# Mutating a minibinder against UPF0102 protein CMO40_08860

The target is UPF0102 protein CMO40_08860.

Target sequence: MNDPARKKMVFRTLQLRFSPSLNRPCRTAGKNHLAIGALGEKIARVHLRAAGRRILSCNFRAPRGGEVDIVARDGKTLTFVEVKTRTSREFGRPLDAVNNRKKQLMQRGAQEWLRLLGTRDLPWRFDVAEVILLEGEKPSIHIVEDVVC

Starting binder: MIEIEADPDYLKNPEFRRVGETIYEQSLRLFNLMSDPDISEPVLNLEFQDGTGLFSVKITVIFYDGSERSSEIKSKDAEEYIRKTRDAVFDLL

Predicted structure:
């Protein structure tokens, strides 16, 4: 069960208000990129649930091509969420770095998810969840809603 | 997991059977897409009810923690019933 008693916290801060087991200083030294990516995706799922979204699919890979990291319902809107995990503070360009090939994969993934569902008459959008995992610091996450793909 | 309940006399009506199969198939497409590595998939119960002159279903979603959400859809029109039932299943999740 999602926890409906969780506070509706403003997600403008870069620090998470989510599960205590995940809100601890990061240990990223010695981990490969797959393990770091999986941790980032877990943090994103916990954060989205705390924000009141219902997660429907994770790591969807369409039979006809395309990918979506998280499909979650935000009220009556389907949200297709790309998770970007960073292990360093880079200023200036986190969302501009989504290249055109990745945008095409997301768009195809969303279209395929909706096709397999059997309807396209539900409102939907793309979001990006940027998860920042710095050695020795608590994780932080920033959601950018309604990203143009 | 999708559970179907129906009165045996309900299934003798070919139109009710065909519409119920359509609702089952659309629900199955949604459930086949669901995948959450943190939380077990809920159970969907579709109880098709005998309604005089009406299509009728009680929809219950049973979540991992045992909590339930439910809704009822009734309609004289098969297409409206199918669409409203699809929307109700989605909204209960």
């Amino acid at each position: 069960m999602n926890d409906p008693a969780r506070k509706k916290m403003v997600f403008r801060t870069l620090q998470l208000r989510f599960s205590p087991s995940l809100n601890r200083p990061c240990r990223t030294a010695g981990k490969n990129h797959l393990a770091i990516g999986a941790l980032g995706e877990k943090i994103a799922r916990v954060h989205l649930r705390a924000a009141g979204r219902r997660i429907l699919s994770c790591n969807f890979r369409a039979p006809r091509g395309g990918e979506v990291d998280i499909v979650a319902r935000d009220g009556k809107t389907l949200t297709f969420v790309e998770v970007k995990t960073r292990t360093s503070r880079e200023f200036g360009r986190p969302l501009d770095a989504v290249n055109n090939r990745k945008k095409q994969l997301m768009q195809r993934g969303a279209q395929e998810w909706l096709r397999l569902l059997g309807t396209r008459d539900l409102p939907w959008r793309f979001d990006v969840a940027e998860v920042i995992l710095l050695e020795g610091e608590k994780p932080s996450i920033h959601i950018v809603e309604d990203v143009v793909c | 997991m999708i559970e179907i309940e129906a009165d045996p006399d309900y299934l003798k009506n070919p139109e009710f059977r065909r519409v119920g199969e359509t609702i089952y198939e659309q629900s199955l497409r949604l459930f086949n897409l669901m995948s959450d590595p943190d939380i077990s998939e809920p159970v969907l119960n579709l109880e098709f009810q005998d309604g005089t002159g009406l299509f009728s279903v009680k929809i219950t979603v049973i979540f991992y923690d045992g909590s339930e959400r439910s809704s009822e859809i009734k309609s004289k029109d098969a297409e409206e019933y199918i669409r409203k039932t699809r929307d109700a299943v989605f909204d209960l999740l």

All structures and outcomes here are computational predictions, and real binding may differ.

## Round 1: Leu33Phe

Problem: Up, down or flat: how does Leu33Phe affect predicted binding?

Solution: Down, sharply. In the binder's second helix, Leu33 rests against target Trp113, Leu116 and Leu117. Phenylalanine reaches target Phe60 but leaves Trp113 and Leu117. The pose shifts, and binder Arg86 loses its bonds to target Thr119 and Asp121. The new ring contact apparently does not repay the rearrangement. The starting design remains the incumbent.

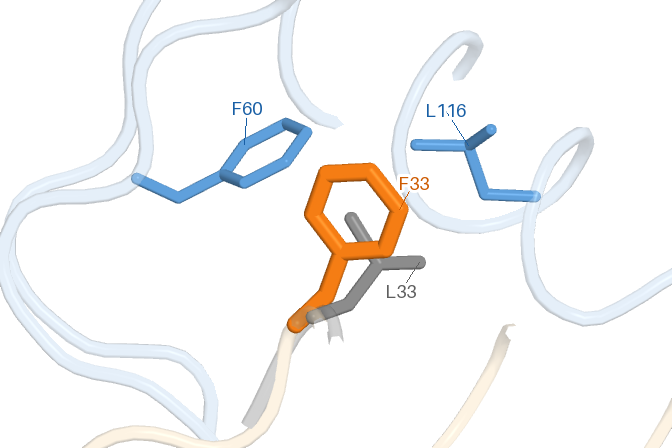
Leu33Phe, with the old side chain gray, the new one orange, and target Phe60 and Leu116 blue. The close-ups each come from a single predicted structure, whose polar contacts are dashed; only those that persist from model to model count as bonds in the text.

## Round 2: Asp38Tyr + Arg86Lys

Problem: Is Asp38Tyr + Arg86Lys predicted to make the binder less effective?

Solution: Yes, far less effective. Binder loop residue Asp38 forms salt bridges with target Lys42, Arg45 and Arg49, whereas neutral tyrosine only leans on Arg45. In the binder's third helix, Lys86 trades target Thr119 and Asp121 for Leu117's backbone, and the pose moves. Lost charge pairing is a plausible cause, though neither mutation is tested alone.

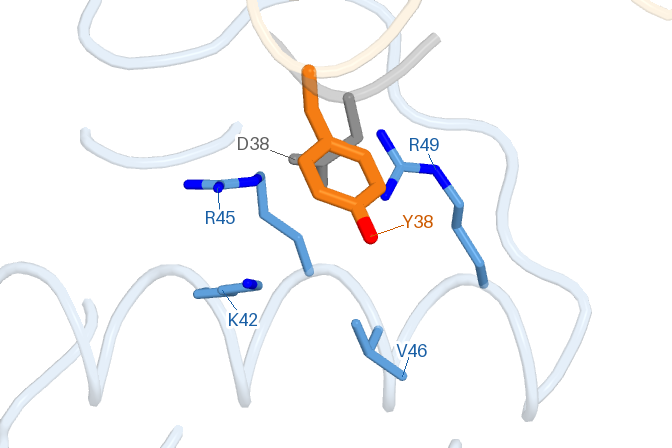
Asp38Tyr beside target Lys42, Arg45, Val46 and Arg49.

## Round 3: Leu33Tyr

Problem: Does Leu33Tyr raise predicted binding?

Solution: It does, giving a new incumbent. In a shifted pose, binder Tyr33 keeps its backbone hydrogen bond to target Ser57 and nestles among Phe60, Pro63, Glu112, Trp113 and Leu116. It also hydrogen-bonds to Glu112. Phenylalanine offers the same ring without the hydroxyl, so that polar tip probably makes the difference.

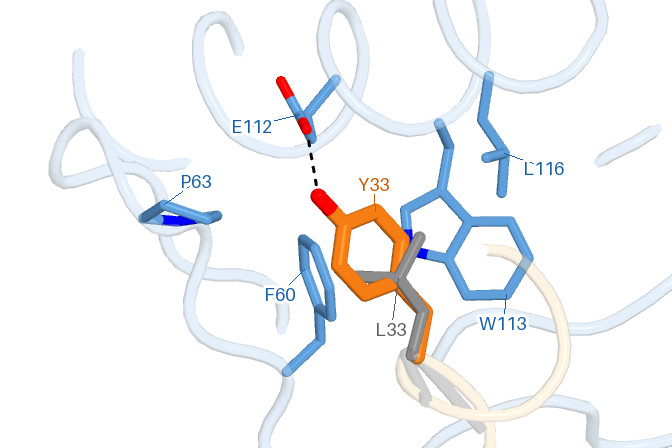
Leu33Tyr with target Phe60, Pro63, Glu112, Trp113 and Leu116.

## Round 4: Met34Leu + Tyr64Phe

Problem: Is Met34Leu + Tyr64Phe expected to bind more tightly than the incumbent?

Solution: Yes, more tightly, and both loop mutations carry forward. Binder Met34 only grazes the target, while Leu34 settles against target Leu56. Binder Phe64 gives up the tyrosine's contact with target Leu14. A snugger hydrophobic fit may help, but the credit belongs to the pair.

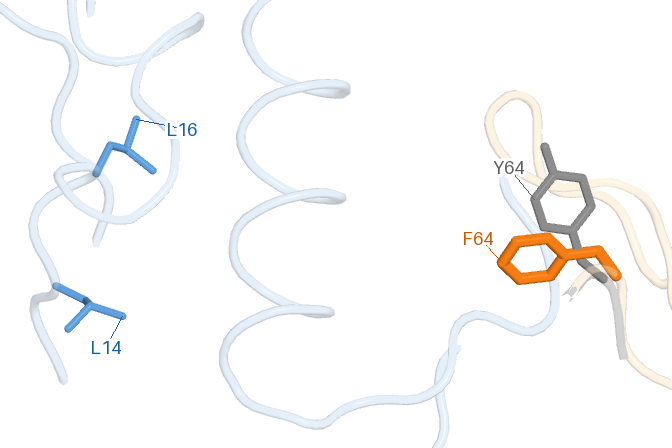
Tyr64Phe with target Leu14 and Leu16.

## Round 5: Arg69Ala + Phe90Leu

Problem: Does Arg69Ala + Phe90Leu make the modelled binder stick better?

Solution: No, predicted binding is much worse. Ala69, on the binder's fourth strand, removes a positive charge near target Arg54 and Arg73, which should ease repulsion. However, Leu90 in the third helix loses the phenylalanine's contacts with target Leu56 and Leu78 and its backbone hydrogen bond to Arg73. Those losses may outweigh any electrostatic relief.

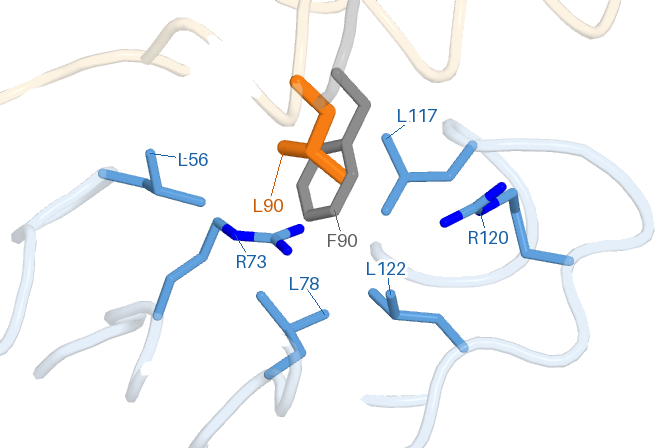
Phe90Leu among target Leu56, Arg73, Leu78, Leu117 and Leu122.

## Round 6: Ala6Trp

Problem: Would Ala6Trp count as affinity-maturing in the prediction?

Solution: No, computed affinity stays about flat, and the incumbent stands. Neither side chain makes lasting target contact from this spot on the binder's first strand, so the extra bulk seems to have nothing to grip.

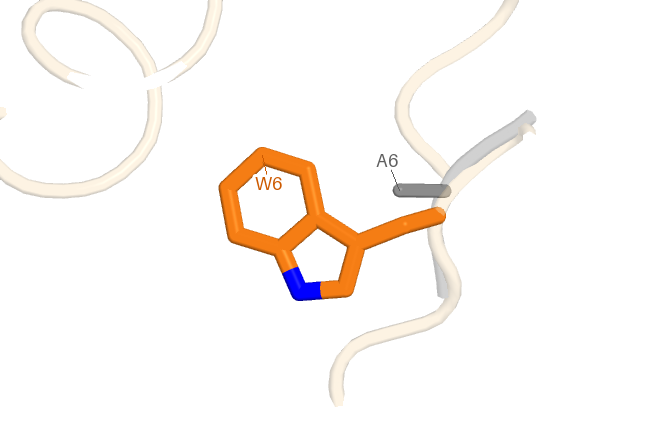
Ala6Trp, with no target residue near enough to draw.

## Round 7: Leu34Val + Leu93Asp

Problem: Does Leu34Val + Leu93Asp send predicted binding up, down or nowhere?

Solution: Far down. In the incumbent, Leu34 touches target Leu56, and the backbone of terminal Leu93 hydrogen-bonds to target Arg54. The variant cannot be placed reliably on the target, so its contacts cannot explain the drop.

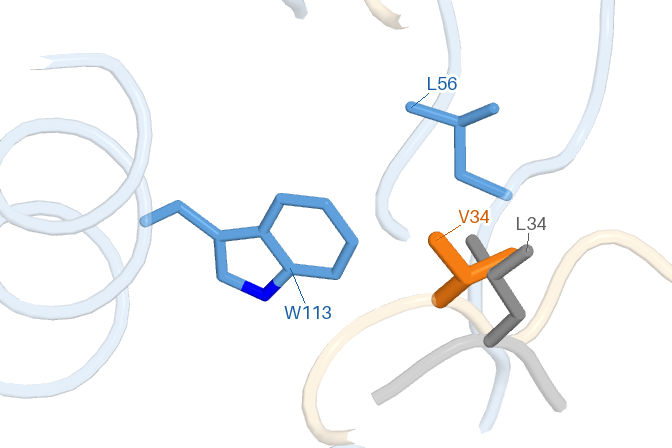
Leu34Val laid onto the incumbent's pose, with target Leu56 and Trp113.

## Round 8: Leu34Ile + Ser35Asn

Problem: Does Leu34Ile + Ser35Asn render the binder less effective in the model?

Solution: No, it is predicted to be about equally effective, and neither mutation is kept. Binder Ile34 only brushes target Leu56. Its loop neighbour Asn35 retains serine's backbone pairing with target Leu56 and Cys58 and adds a hydrogen bond to the Cys58 backbone. The loss and gain may cancel.

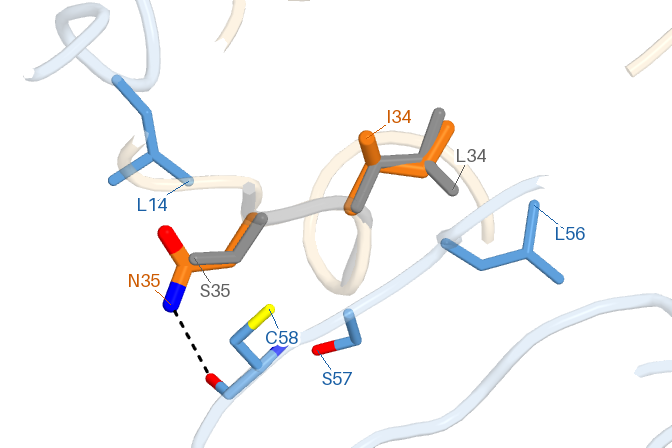
Leu34Ile + Ser35Asn alongside target Leu56, Ser57 and Cys58.

## Round 9: Leu30Glu + Tyr33Leu

Problem: Does Leu30Glu + Tyr33Leu raise computed binding?

Solution: It doesn't; it lowers it greatly. In the binder's second helix, Glu30 leaves target Trp113 for Leu117 and a salt bridge with Arg120. Binder Leu33 gives up target Phe60 and Glu112, and the pose changes. The new charge pair seems a poor substitute for the helix's earlier fit.

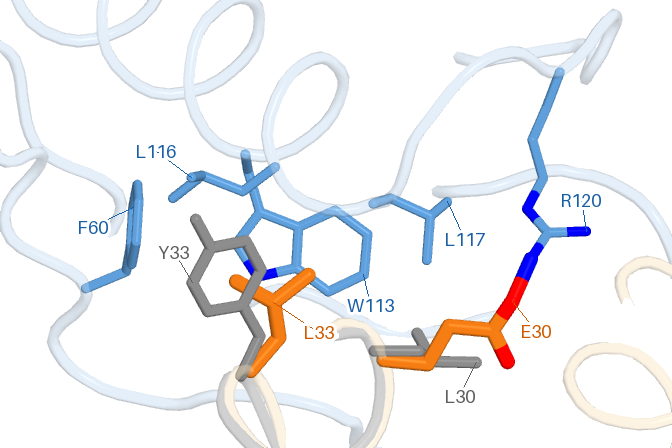
Leu30Glu + Tyr33Leu with target Phe60, Trp113, Leu116, Leu117 and Arg120.

## Round 10: Leu30Ala + Ser35Asn

Problem: Is Leu30Ala + Ser35Asn predicted to bind more tightly than the incumbent?

Solution: No, far less tightly. Binder Ala30 no longer reaches target Trp113, the pose slides, and binder Tyr33 loses target Glu112 and Trp113. Binder Asn35 bonds as it does in round 8, so suspicion falls on the small alanine, although it is not isolated here.

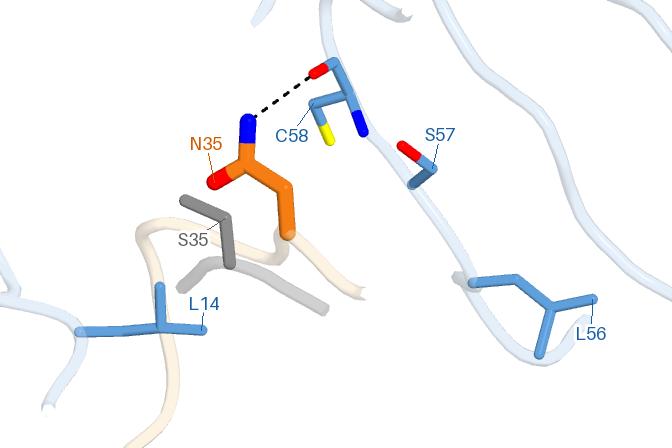
Ser35Asn beside target Leu56, Ser57 and Cys58.

## Round 11: Ile39Trp

Problem: Would you expect Ile39Trp to make the binder stick better?

Solution: No, predicted binding worsens. Binder loop residue Ile39 lies against target Arg49, which tryptophan hardly reaches. The bulky double ring may be the wrong shape to settle along that arginine.

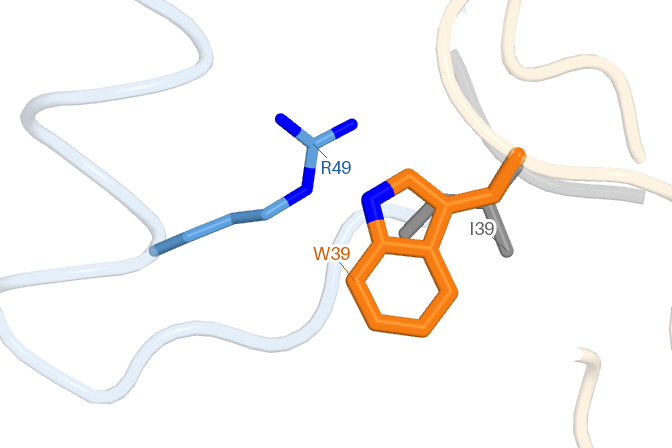
Ile39Trp with target Arg49.

## Round 12: Leu30His

Problem: Would Leu30His be predicted to mature affinity?

Solution: No, it erodes computed affinity severely. Binder His30 contacts target Leu117 instead of Trp113. Binder Tyr33 loses its hydrogen bond to target Glu112, as does binder Arg86 to the backbone of target Leu117. This single mutation suggests that hydrophobic Leu30 helps hold Tyr33 in place.

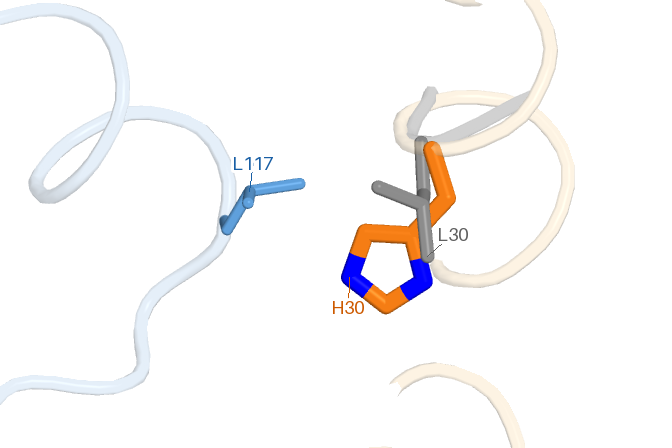
Leu30His with target Leu117.

## Round 13: Arg69Lys + Leu93Trp

Problem: Up, down or flat: where does Arg69Lys + Leu93Trp take modelled binding?

Solution: Down, a long way. Binder Lys69 avoids target Arg73 but still puts positive charge near Arg54. Binder Trp93 touches target Leu56 but loses the backbone hydrogen bond to Arg54. A disturbed chain end may contribute, though these contacts hardly explain so large a fall.

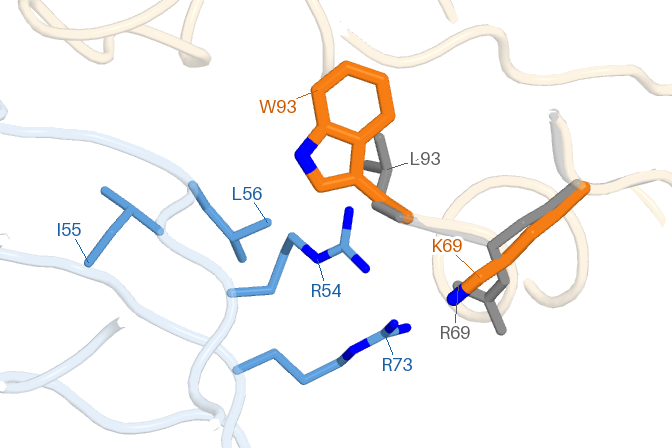
Arg69Lys + Leu93Trp with target Arg54, Ile55, Leu56 and Arg73.

## Round 14: Ile39Tyr + Leu92Ile

Problem: Is Ile39Tyr + Leu92Ile expected to make the binder less effective?

Solution: No, more effective, and it becomes the incumbent. Binder Tyr39 keeps target Arg49 and also reaches Leu16. Ile92, in the binder's third helix, drops faint contacts with target Arg54 and Arg73. Elsewhere, binder Phe63 and Phe64 meet target Leu56, and binder Asp65 forms a salt bridge with target Arg54. The broader interface probably helps, and either mutation could contribute.

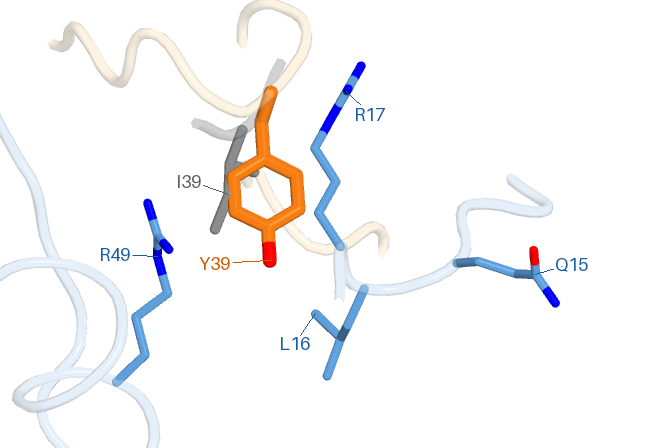
Ile39Tyr with target Gln15, Leu16, Arg17 and Arg49.

## Round 15: Tyr39Val

Problem: Does Tyr39Val raise predicted binding?

Solution: It doesn't; it lowers it. The short valine loses target Leu16 and Arg49, the pose shifts, and the new contacts of binder Phe63, Phe64 and Asp65 disappear. Binder Ile92 is still present, which suggests that Tyr39 supports the wider arrangement.

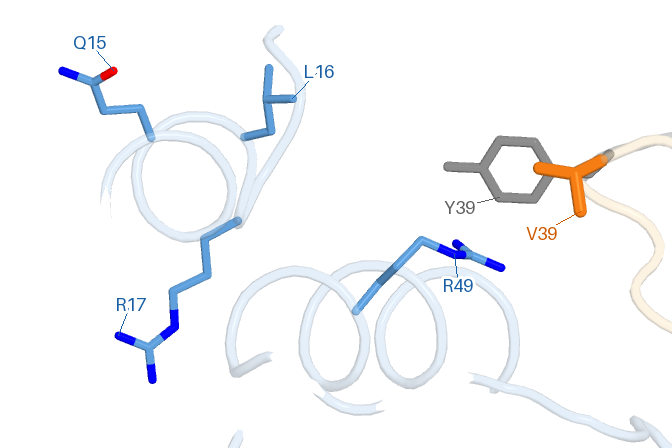
Tyr39Val with target Gln15, Leu16, Arg17 and Arg49.

## The final design

The best design comes from round 14. It carries Leu33Tyr + Met34Leu + Ile39Tyr + Tyr64Phe + Leu92Ile and is predicted, with a confidently modelled interface, to bind far better than the start.

Final binder: MIEIEADPDYLKNPEFRRVGETIYEQSLRLFNYLSDPDYSEPVLNLEFQDGTGLFSVKITVIFFDGSERSSEIKSKDAEEYIRKTRDAVFDIL

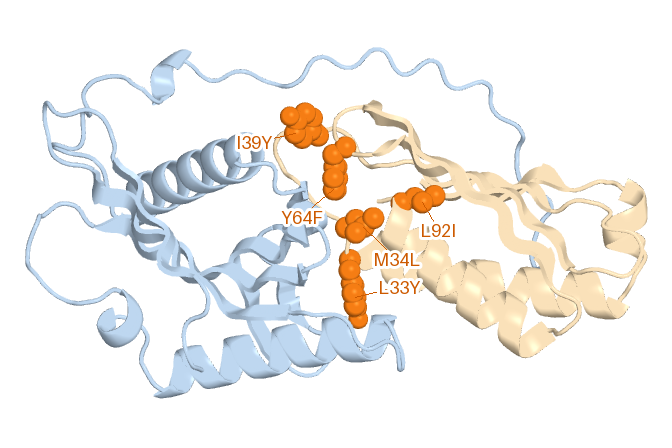
The final complex, with the target pale blue, the binder pale orange and mutated side chains as orange spheres.

## What this target wants from a binder

On the binder's second helix, the predictions favor leucine at 30 against target Trp113 and Leu116, and tyrosine at 33, whose ring meets target Phe60 while its hydroxyl bonds to Glu112.

In the following binder loop, they favor Leu34 against target Leu56, backbone pairing from position 35 to the target strand, and an acidic residue at 38 facing target Arg45 and Arg49. Tyrosine fares best of the residues tried at binder position 39, spanning target Leu16 and Arg49.

Near the binder's end, the favored design keeps aromatic Phe90 among target Leu56, Leu78, Leu117 and Leu122, and Leu93 with its backbone bonded to target Arg54. The evidence for binder positions 34, 35, 38, 90 and 93 comes from paired mutations, so it is less certain.

The predictions argue against small or polar residues at binder position 30, phenylalanine at 33, and tryptophan or valine at 39. They also suggest avoiding loss of the charge at 38 or the ring at 90, and they show no reward for bulk at position 6, away from the target.